# Designing a minibinder for a DUF5666 surface

The site on the DUF5666 domain-containing protein of Flavilitoribacter nigricans poses a problem of mixed chemistry. Its strands expose aromatic rings and a methionine among threonines and glycines, while the adjoining loops carry charged side chains, mostly acidic. A helical binder has to cover the nonpolar patches without leaving the polar groups between them buried and unpaired.

Target sequence: MSMTRLLAALGLFMLTLNACSAPEKAPDHFIKGTVEGIQNGKDGYTAKIKTEDNETYFVTVSTANLSDPTQYKAVEIGSVIEVQGDEWTMGEDKQITVRQMK

Starting design, a minibinder of 73 residues: SPKRMYRKLRKFKREMRKKFPFDDFDELFDEFEELFVEQFGDLDDELDDDELEKLMGMAMGAFMRRKYWGASQ

The predicted pose of the binder on its target:
Amino acid sequence: MSMTRLLAALGLFMLTLNACSAPEKAPDHFIKGTVEGIQNGKDGYTAKIKTEDNETYFVTVSTANLSDPTQYKAVEIGSVIEVQGDEWTMGEDKQITVRQMK
Amino acid sequence: SPKRMYRKLRKFKREMRKKFPFDDFDELFDEFEELFVEQFGDLDDELDDDELEKLMGMAMGAFMRRKYWGASQ
Repeated sequence: MSMTRLLAALGLFMLTLNACSAPEKAPDHFIKGTVEGIQNGKDGYTAKIKTEDNETYFVTVSTANLSDPTQYKAVEIGSVIEVQGDEWTMGEDKQITVRQMK
Repeated sequence: SPKRMYRKLRKFKREMRKKFPFDDFDELFDEFEELFVEQFGDLDDELDDDELEKLMGMAMGAFMRRKYWGASQ
């Protein structure tokens, strides 16, 4: 067994030890921001939000995508909202397909 | 005729419909598609697939920002 394969095996083993010790479930990652713009659709909306770190996200809220549709609420410019969902990118725009909101 | 471009736009539409599941999404996308082909149709045989897909994403972002939030200075 070459020294290179032994070192690679030890590295992989250490990574798996960390994975085995991982918590059963990580907390949901919520992104908090202030609404700067709202684009209403027929059965949902997309809101442009700005975080305290000055990051911009476009978050899309629809009852079709919410894990619990009763969380659905309208928002207004200046609202502070917290959302969690599937993060993705359209062009250079950071997007969130919202799964949970507060 | 930008035949390849229309095939790529159909694939892009399916992907975007999953992200924007609004009842009026098809009307929105039809407007975007018309403008996109009008502006970029001549580039169909000048761009490779990766370049064209990047252009579609950037153009859709700009289209949505302009149409829904307005062009503020």

All structures and outcomes here come from computation rather than measurement. Each variant makes one swap in the running best, initially the starting design, and is compared with it.

## The Trp88 and Met90 patch and its neighbours

The first variant is Phe20→Trp, in the loop after the binder's first helix, where phenylalanine rests against the target's Trp88 and Met90. Making this swap is expected to weaken binding. The variant has no reliable pose, so its contacts are unknown, but the larger indole may not fit where the phenyl ring sits. Phe20 stays.

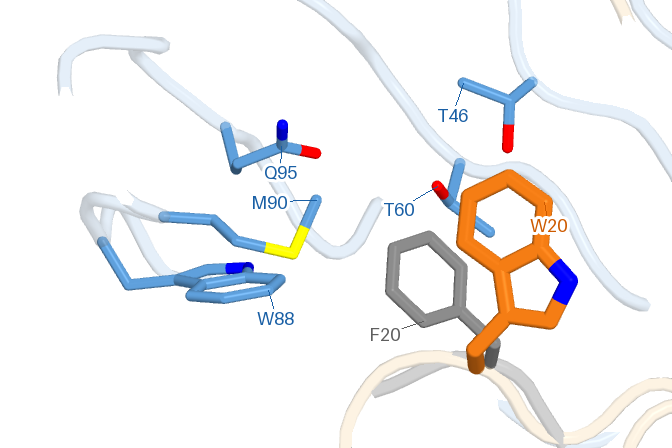
Phe20→Trp laid onto the earlier pose, with the old side chain gray, the new one orange, and target residues including Thr60, Trp88 and Met90 blue. Only one of the repeated predictions is pictured each time, with dashes for its possible hydrogen bonds; some don't hold up in repeat predictions, and the text doesn't count them.

Gly61→Ile adds a branched side chain to the binder's third helix, at a point that only grazes the target's Met90 and Asp93. This variant is predicted to bind far worse, and is dropped. No dependable binding arrangement emerges. Glycine probably lets the helix approach the target closely, leaving little space for a side chain.

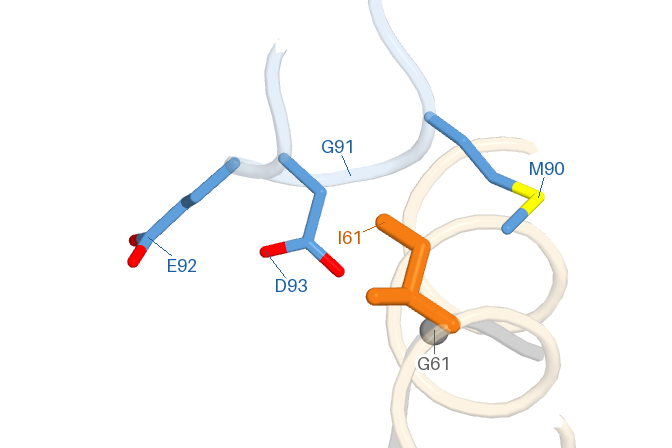
Gly61→Ile laid onto the earlier pose, beside the target's Met90, Gly91, Glu92 and Asp93.

Gly61→Val tries a shorter branched group at the same light contact with the target's Met90 and Asp93. The swap appears to impair modelled binding, so glycine remains. Again the binder cannot be placed with confidence. Valine and isoleucine both branch next to the backbone, which could crowd the target, and valine's smaller bulk may explain its smaller penalty.

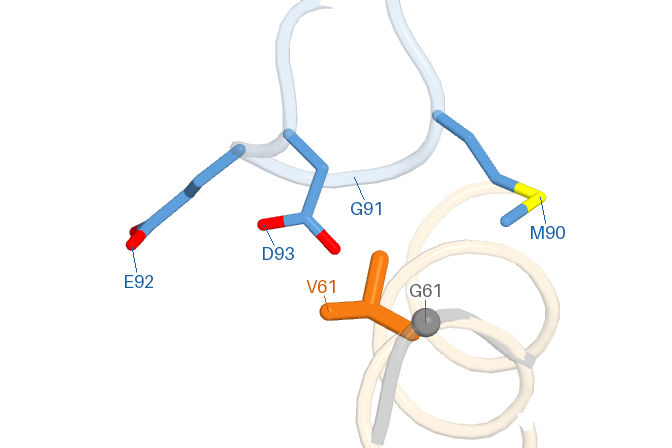
Gly61→Val overlaid on the earlier pose, with the target's Met90 through Asp93.

Phe22→Ala removes a ring from the binder's loop that lies over the target's Gly44, Tyr45 and Thr60. The prediction classes this swap as affinity-reducing, and it is discarded. There is no trustworthy pose to inspect. A glycine in a strand leaves open surface on which a ring can lie, and alanine's methyl is probably too small to cover it.

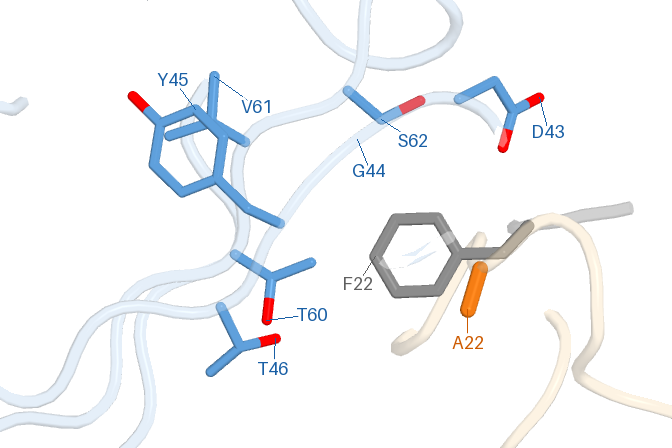
Phe22→Ala laid onto the earlier pose, near target residues including Gly44, Tyr45 and Thr60.

Phe20→Val replaces the binder's ring against the target's Trp88 and Met90 with a small aliphatic group. Predicted binding after this swap is reduced, and the starting design remains the running best. The new contacts are uncertain. Since both a larger and a smaller hydrophobic residue fare worse, the position seems to depend on phenylalanine's particular shape and reach.

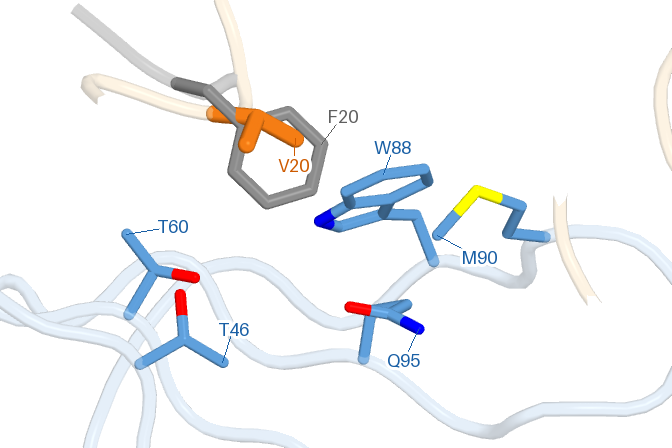
Phe20→Val with the target's Thr46, Thr60, Trp88, Met90 and Gln95.

## The strands and turn from Gly37 to Thr46

Trp69→Gln alters the loop near the binder's C terminus, where the indole covers the target's Gly37, Gln39, Thr46 and Phe58. This swap should leave computed binding about the same, and it is not carried forward.

The binder settles into a shifted pose, with the backbone of Gln69 hydrogen-bonded to that of the target's Ile38. The binder's Tyr68 takes up contact with the target's Thr46 and Phe58, and the binder's Asp24 meets the target's Gly41. A neighbouring ring taking over part of the vacated surface may be why losing so large a residue costs so little.

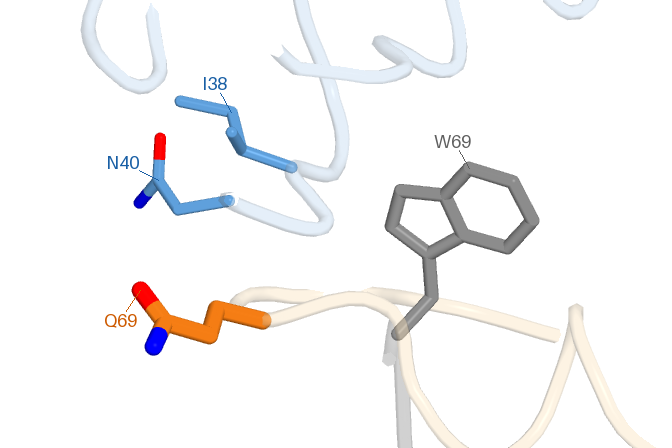
Trp69→Gln with the old binder laid onto the new pose, beside the target's Ile38 and Asn40.

Asp24→Glu lengthens an acidic residue in the binder's second helix that has no consistent contact with the target. The variant is predicted to bind better and becomes the running best. Glu24 brushes the target's Gly41 and Lys42, while the binder's Asp23 stops resting on that lysine. The extra methylene may bring negative charge nearer the lysine's amine, although such light contact only partly explains the gain.

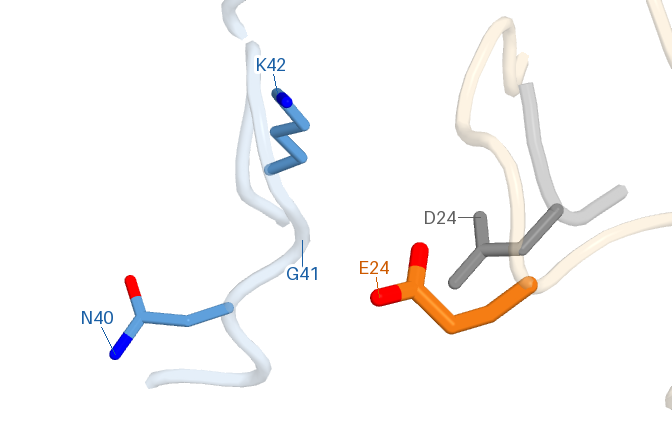
Asp24→Glu beside the target's Asn40, Gly41 and Lys42.

Phe22→Tyr adds a hydroxyl to the binder's ring over the target's Gly44, Tyr45 and Thr60. It appears to have little effect on predicted binding, so Phe22 is kept.

Tyrosine preserves those contacts, reaches the target's Asp43 and hydrogen-bonds to its Thr46. The pose shifts, however, and the binder's Lys18 and Gly57 lose their backbone hydrogen bonds to the target's Asn65 and Gly91, respectively. The binder's Met64 also leaves the target's Met90. The local gains and distant losses plausibly cancel.

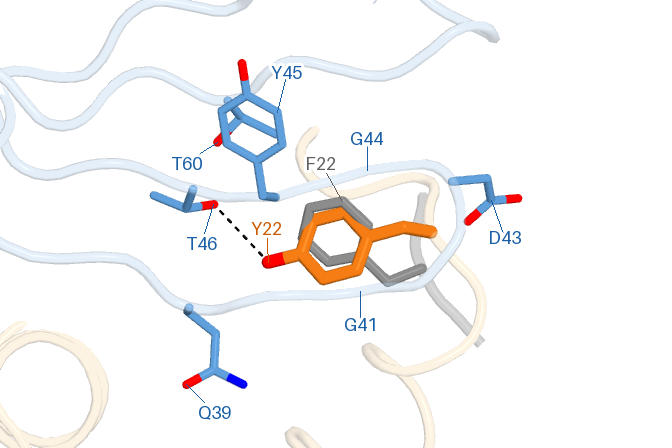
Phe22→Tyr among target residues including Asp43, Gly44, Tyr45, Thr46 and Thr60.

## The Trp88 to Thr97 hairpin and adjacent strands

Arg65→Asn removes a positive charge from the binder's third helix, where arginine lies against the target's Asp93 and forms a salt bridge with it. The swap is computed to be strongly affinity-reducing and is rejected. No convincing pose is found. Asparagine is neutral and much shorter, so the loss of both charge pairing and reach is the likely cause.

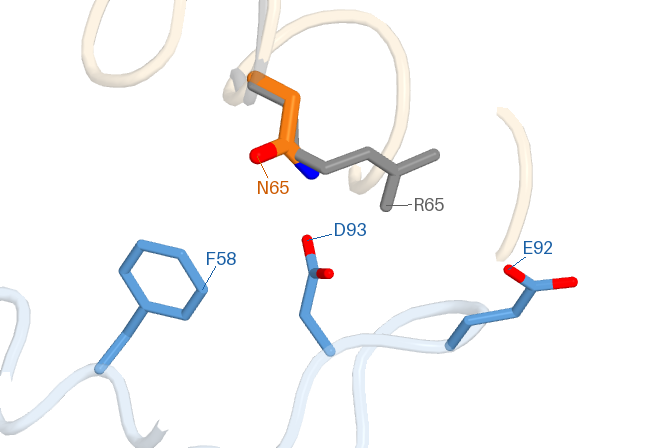
Arg65→Asn laid onto the earlier pose, with the target's Phe58, Glu92 and Asp93.

Phe22→His puts a smaller, more polar ring where the binder covers the target's Gly44, Tyr45 and Thr60. Modelled binding after the swap is reduced, leaving the running best unchanged. The binder's placement is uncertain. Taken with alanine and tyrosine, the result suggests that this patch prefers a broad, nonpolar six-membered ring, which imidazole cannot supply.

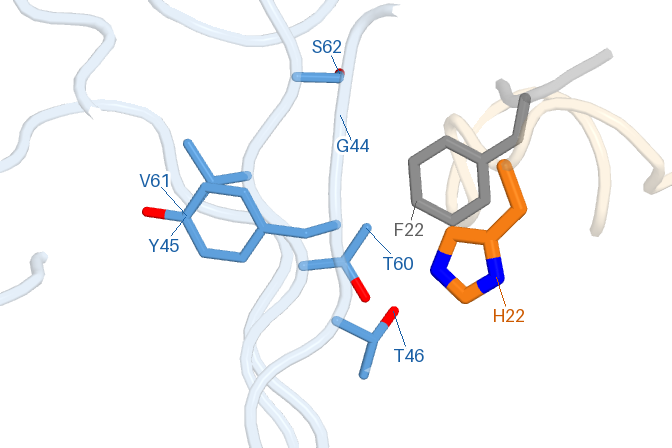
Phe22→His overlaid on the earlier pose, near target residues including Gly44, Tyr45 and Thr60.

Met60→Trp changes a residue of the binder's third helix that leans on the target's Met90. Introducing it is expected to make binding much weaker, and Met60 stays. The variant yields no reliable complex. Methionine can bend to fit against another side chain, whereas a wide, rigid indole may hold the helix away from the target.

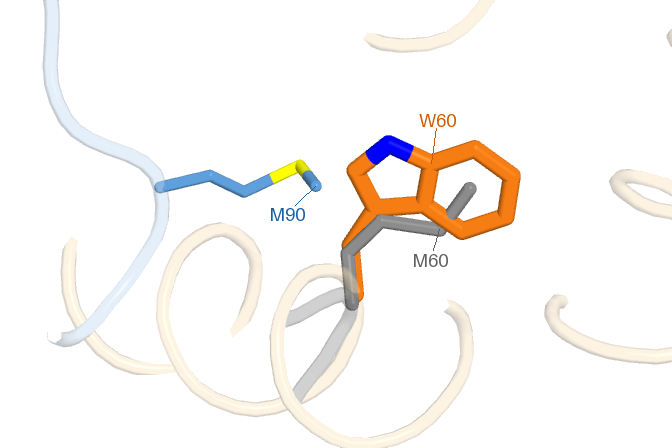
Met60→Trp laid onto the earlier pose, next to the target's Met90.

Lys19→His sits at the end of the binder's first helix, where lysine lies along the target's Trp88. This variant is predicted to bind far better, and His19 joins Glu24 in the running best.

Histidine still rests on the target's Trp88 and now hydrogen-bonds to both it and Thr97. Nearby, the binder's Phe22 gains contact with the target's Asp43, while the binder's Phe20 loses the target's Met90. A compact ring with polar nitrogens probably suits this spot because it can cover aromatic surface and satisfy neighbouring polar groups at once.

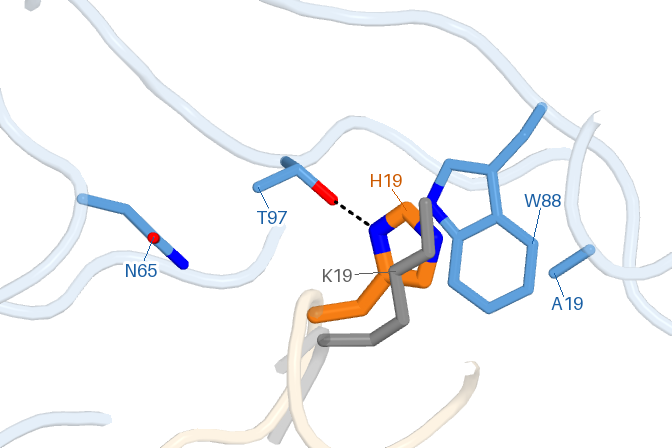
Lys19→His with target residues including Asn65, Trp88 and Thr97.

Gly61→His places an imidazole where the binder's third helix skims the target's Met90 and Asp93. In the model it appears to impair binding, and it is not kept.

His61 hydrogen-bonds to the target's Asp93 and Met90 backbone, and lies against its Met90 and Gly91. The pose moves, bringing the binder's Phe20, Pro21 and Tyr68 into new contacts with the target's Met90, Asn65 and Gln39, respectively. In exchange, the binder's Gly57 loses its backbone bond to the target's Gly91, and the binder's Met58 leaves the target's Gly91 and Glu92. As with the branched residues, lack of room seems to be the problem: histidine finds partners, but apparently displaces the preceding helical turn.

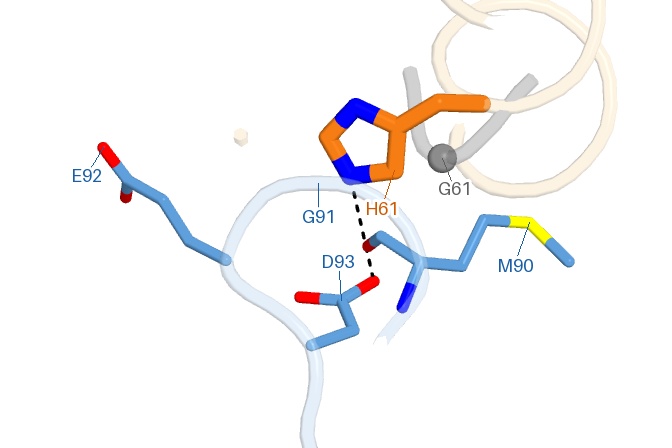
Gly61→His beside the target's Met90, Gly91, Glu92 and Asp93.

## The rim around Ala64, Gly91 and Trp88

Pro21→Trp replaces the proline between the binder's two loop phenylalanines, which nestles against the target's Ser62 and Ala64. The prediction marks it as strongly affinity-reducing, so proline is retained. Tryptophan keeps only the Ala64 contact, while the binder's Met16 and Phe20 pick up the target's Met90. These changes hardly explain so large a drop, which may reflect the loss of proline's restraint on the loop.

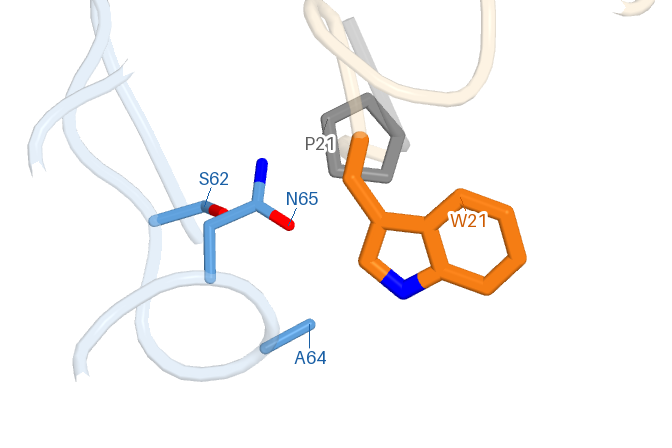
Pro21→Trp with the target's Ser62, Ala64 and Asn65.

Pro21→Asn offers a small polar residue at the same contact with the target's Ser62 and Ala64. Computed binding after this swap is reduced, and the running best stands.

Asn21 bonds through its backbone to the target's Ser62 and also hydrogen-bonds to the target's Asn65. The backbones of the binder's His19 and Asp23 gain bonds to the target's Asn65 and Asp43, and the binder's Phe20 regains the target's Met90. However, the binder's Phe22 leaves the target's Tyr45, and the binder's Gly57 loses its bond to the target's Gly91. New hydrogen bonds must compete with water, and here they may not repay a looser, rearranged loop.

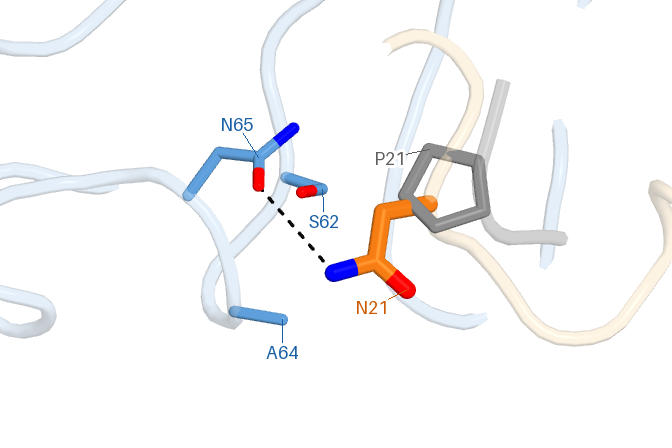
Pro21→Asn beside the target's Ser62, Ala64 and Asn65.

Gly57→Ser adds a small hydroxyl-bearing side chain to the binder's third helix, at the residue whose backbone bonds to that of the target's Gly91. Adding it is predicted to tighten binding, and it enters the running best.

Serine preserves the backbone bond and adds a side-chain hydrogen bond to the same target backbone, probably reinforcing a contact that is already well aligned. The binder's Phe20 also regains the target's Met90, but that happens in less successful variants too and is unlikely to be the whole explanation.

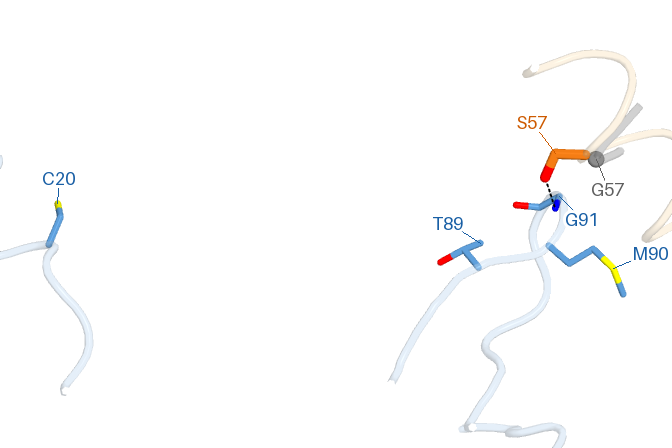
Gly57→Ser with target residues including Thr89, Met90 and Gly91.

His19→Lys restores the binder's original residue where histidine touches the target's Trp88 and hydrogen-bonds to it and Thr97. The reversal appears to impair predicted binding, so His19 stays. Lysine still lies on the tryptophan but makes neither bond. This supports the inference that histidine's polar contacts account for its advantage, which holds with the binder's Ser57 present.

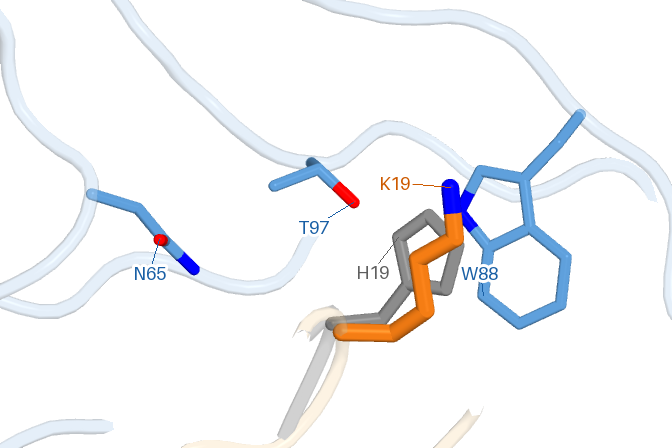
His19→Lys beside the target's Asn65, Trp88 and Thr97.

Pro21→Gly strips away the binder's ring against the target's Ser62 and Ala64. This swap is classed as sharply reducing predicted affinity and is discarded. Glycine makes no lasting contact with the target and frees the backbone. Large, polar and minimal replacements all fare worse, suggesting that proline both fills this spot and holds the flanking phenylalanines in position.

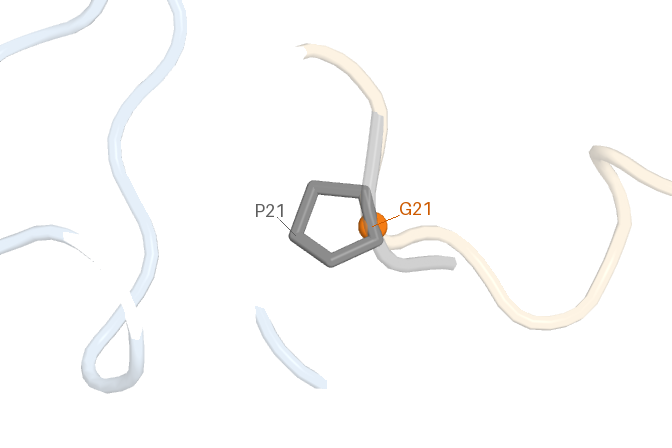
Pro21→Gly with the old binder laid onto the new pose and no target residue near enough to be drawn.

## The interface as a whole

The overall best design carries Lys19→His, Asp24→Glu and Gly57→Ser. It is predicted to bind far better than the starting design, and its interface is modelled with confidence.

Final sequence: SPKRMYRKLRKFKREMRKHFPFDEFDELFDEFEELFVEQFGDLDDELDDDELEKLMSMAMGAFMRRKYWGASQ

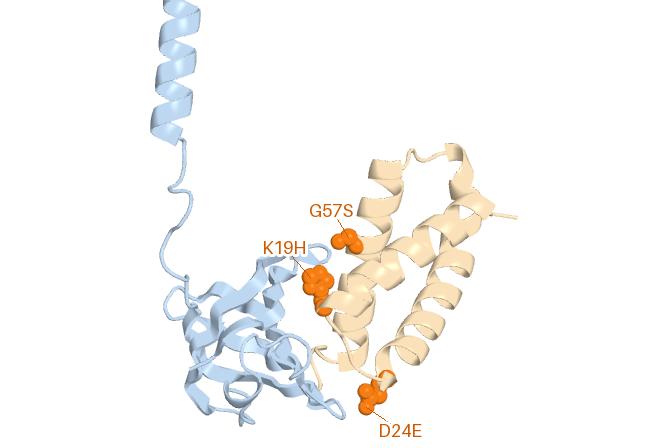
The final complex, with the target pale blue, the binder pale orange and the side chains that differ from the start as orange spheres.

The predictions favor an interface built around binder positions 19 to 22. Position 19 does best with histidine, which combines packing and hydrogen bonding at the target's Trp88 and Thr97. Position 20 prefers phenylalanine against the target's Thr60, Trp88 and Met90, and position 21 prefers proline against its Ser62 and Ala64. Position 22 accepts phenylalanine or tyrosine over the target's Gly44, Tyr45 and Thr60.

Along the binder's third helix, the predictions favor a close approach to the target's Met90 through Asp93: serine at 57 to bond to backbone, flexible methionine at 60, glycine at 61, and arginine at 65 for the salt bridge. At the edge, glutamate is preferred to aspartate at binder position 24, and in the final model it hydrogen-bonds to the backbone of the target's Lys42. The binder's Trp69 covers a broad patch, yet glutamine there fares about as well.

The swaps to avoid, by these predictions, add bulk at binder positions 60 or 61, remove the charge at 65, resize the ring at 20, shrink the one at 22, or replace the proline between them. Extra hydrogen bonds appear most useful when they fit the existing pose and preserve the backbone bond to the target's Gly91.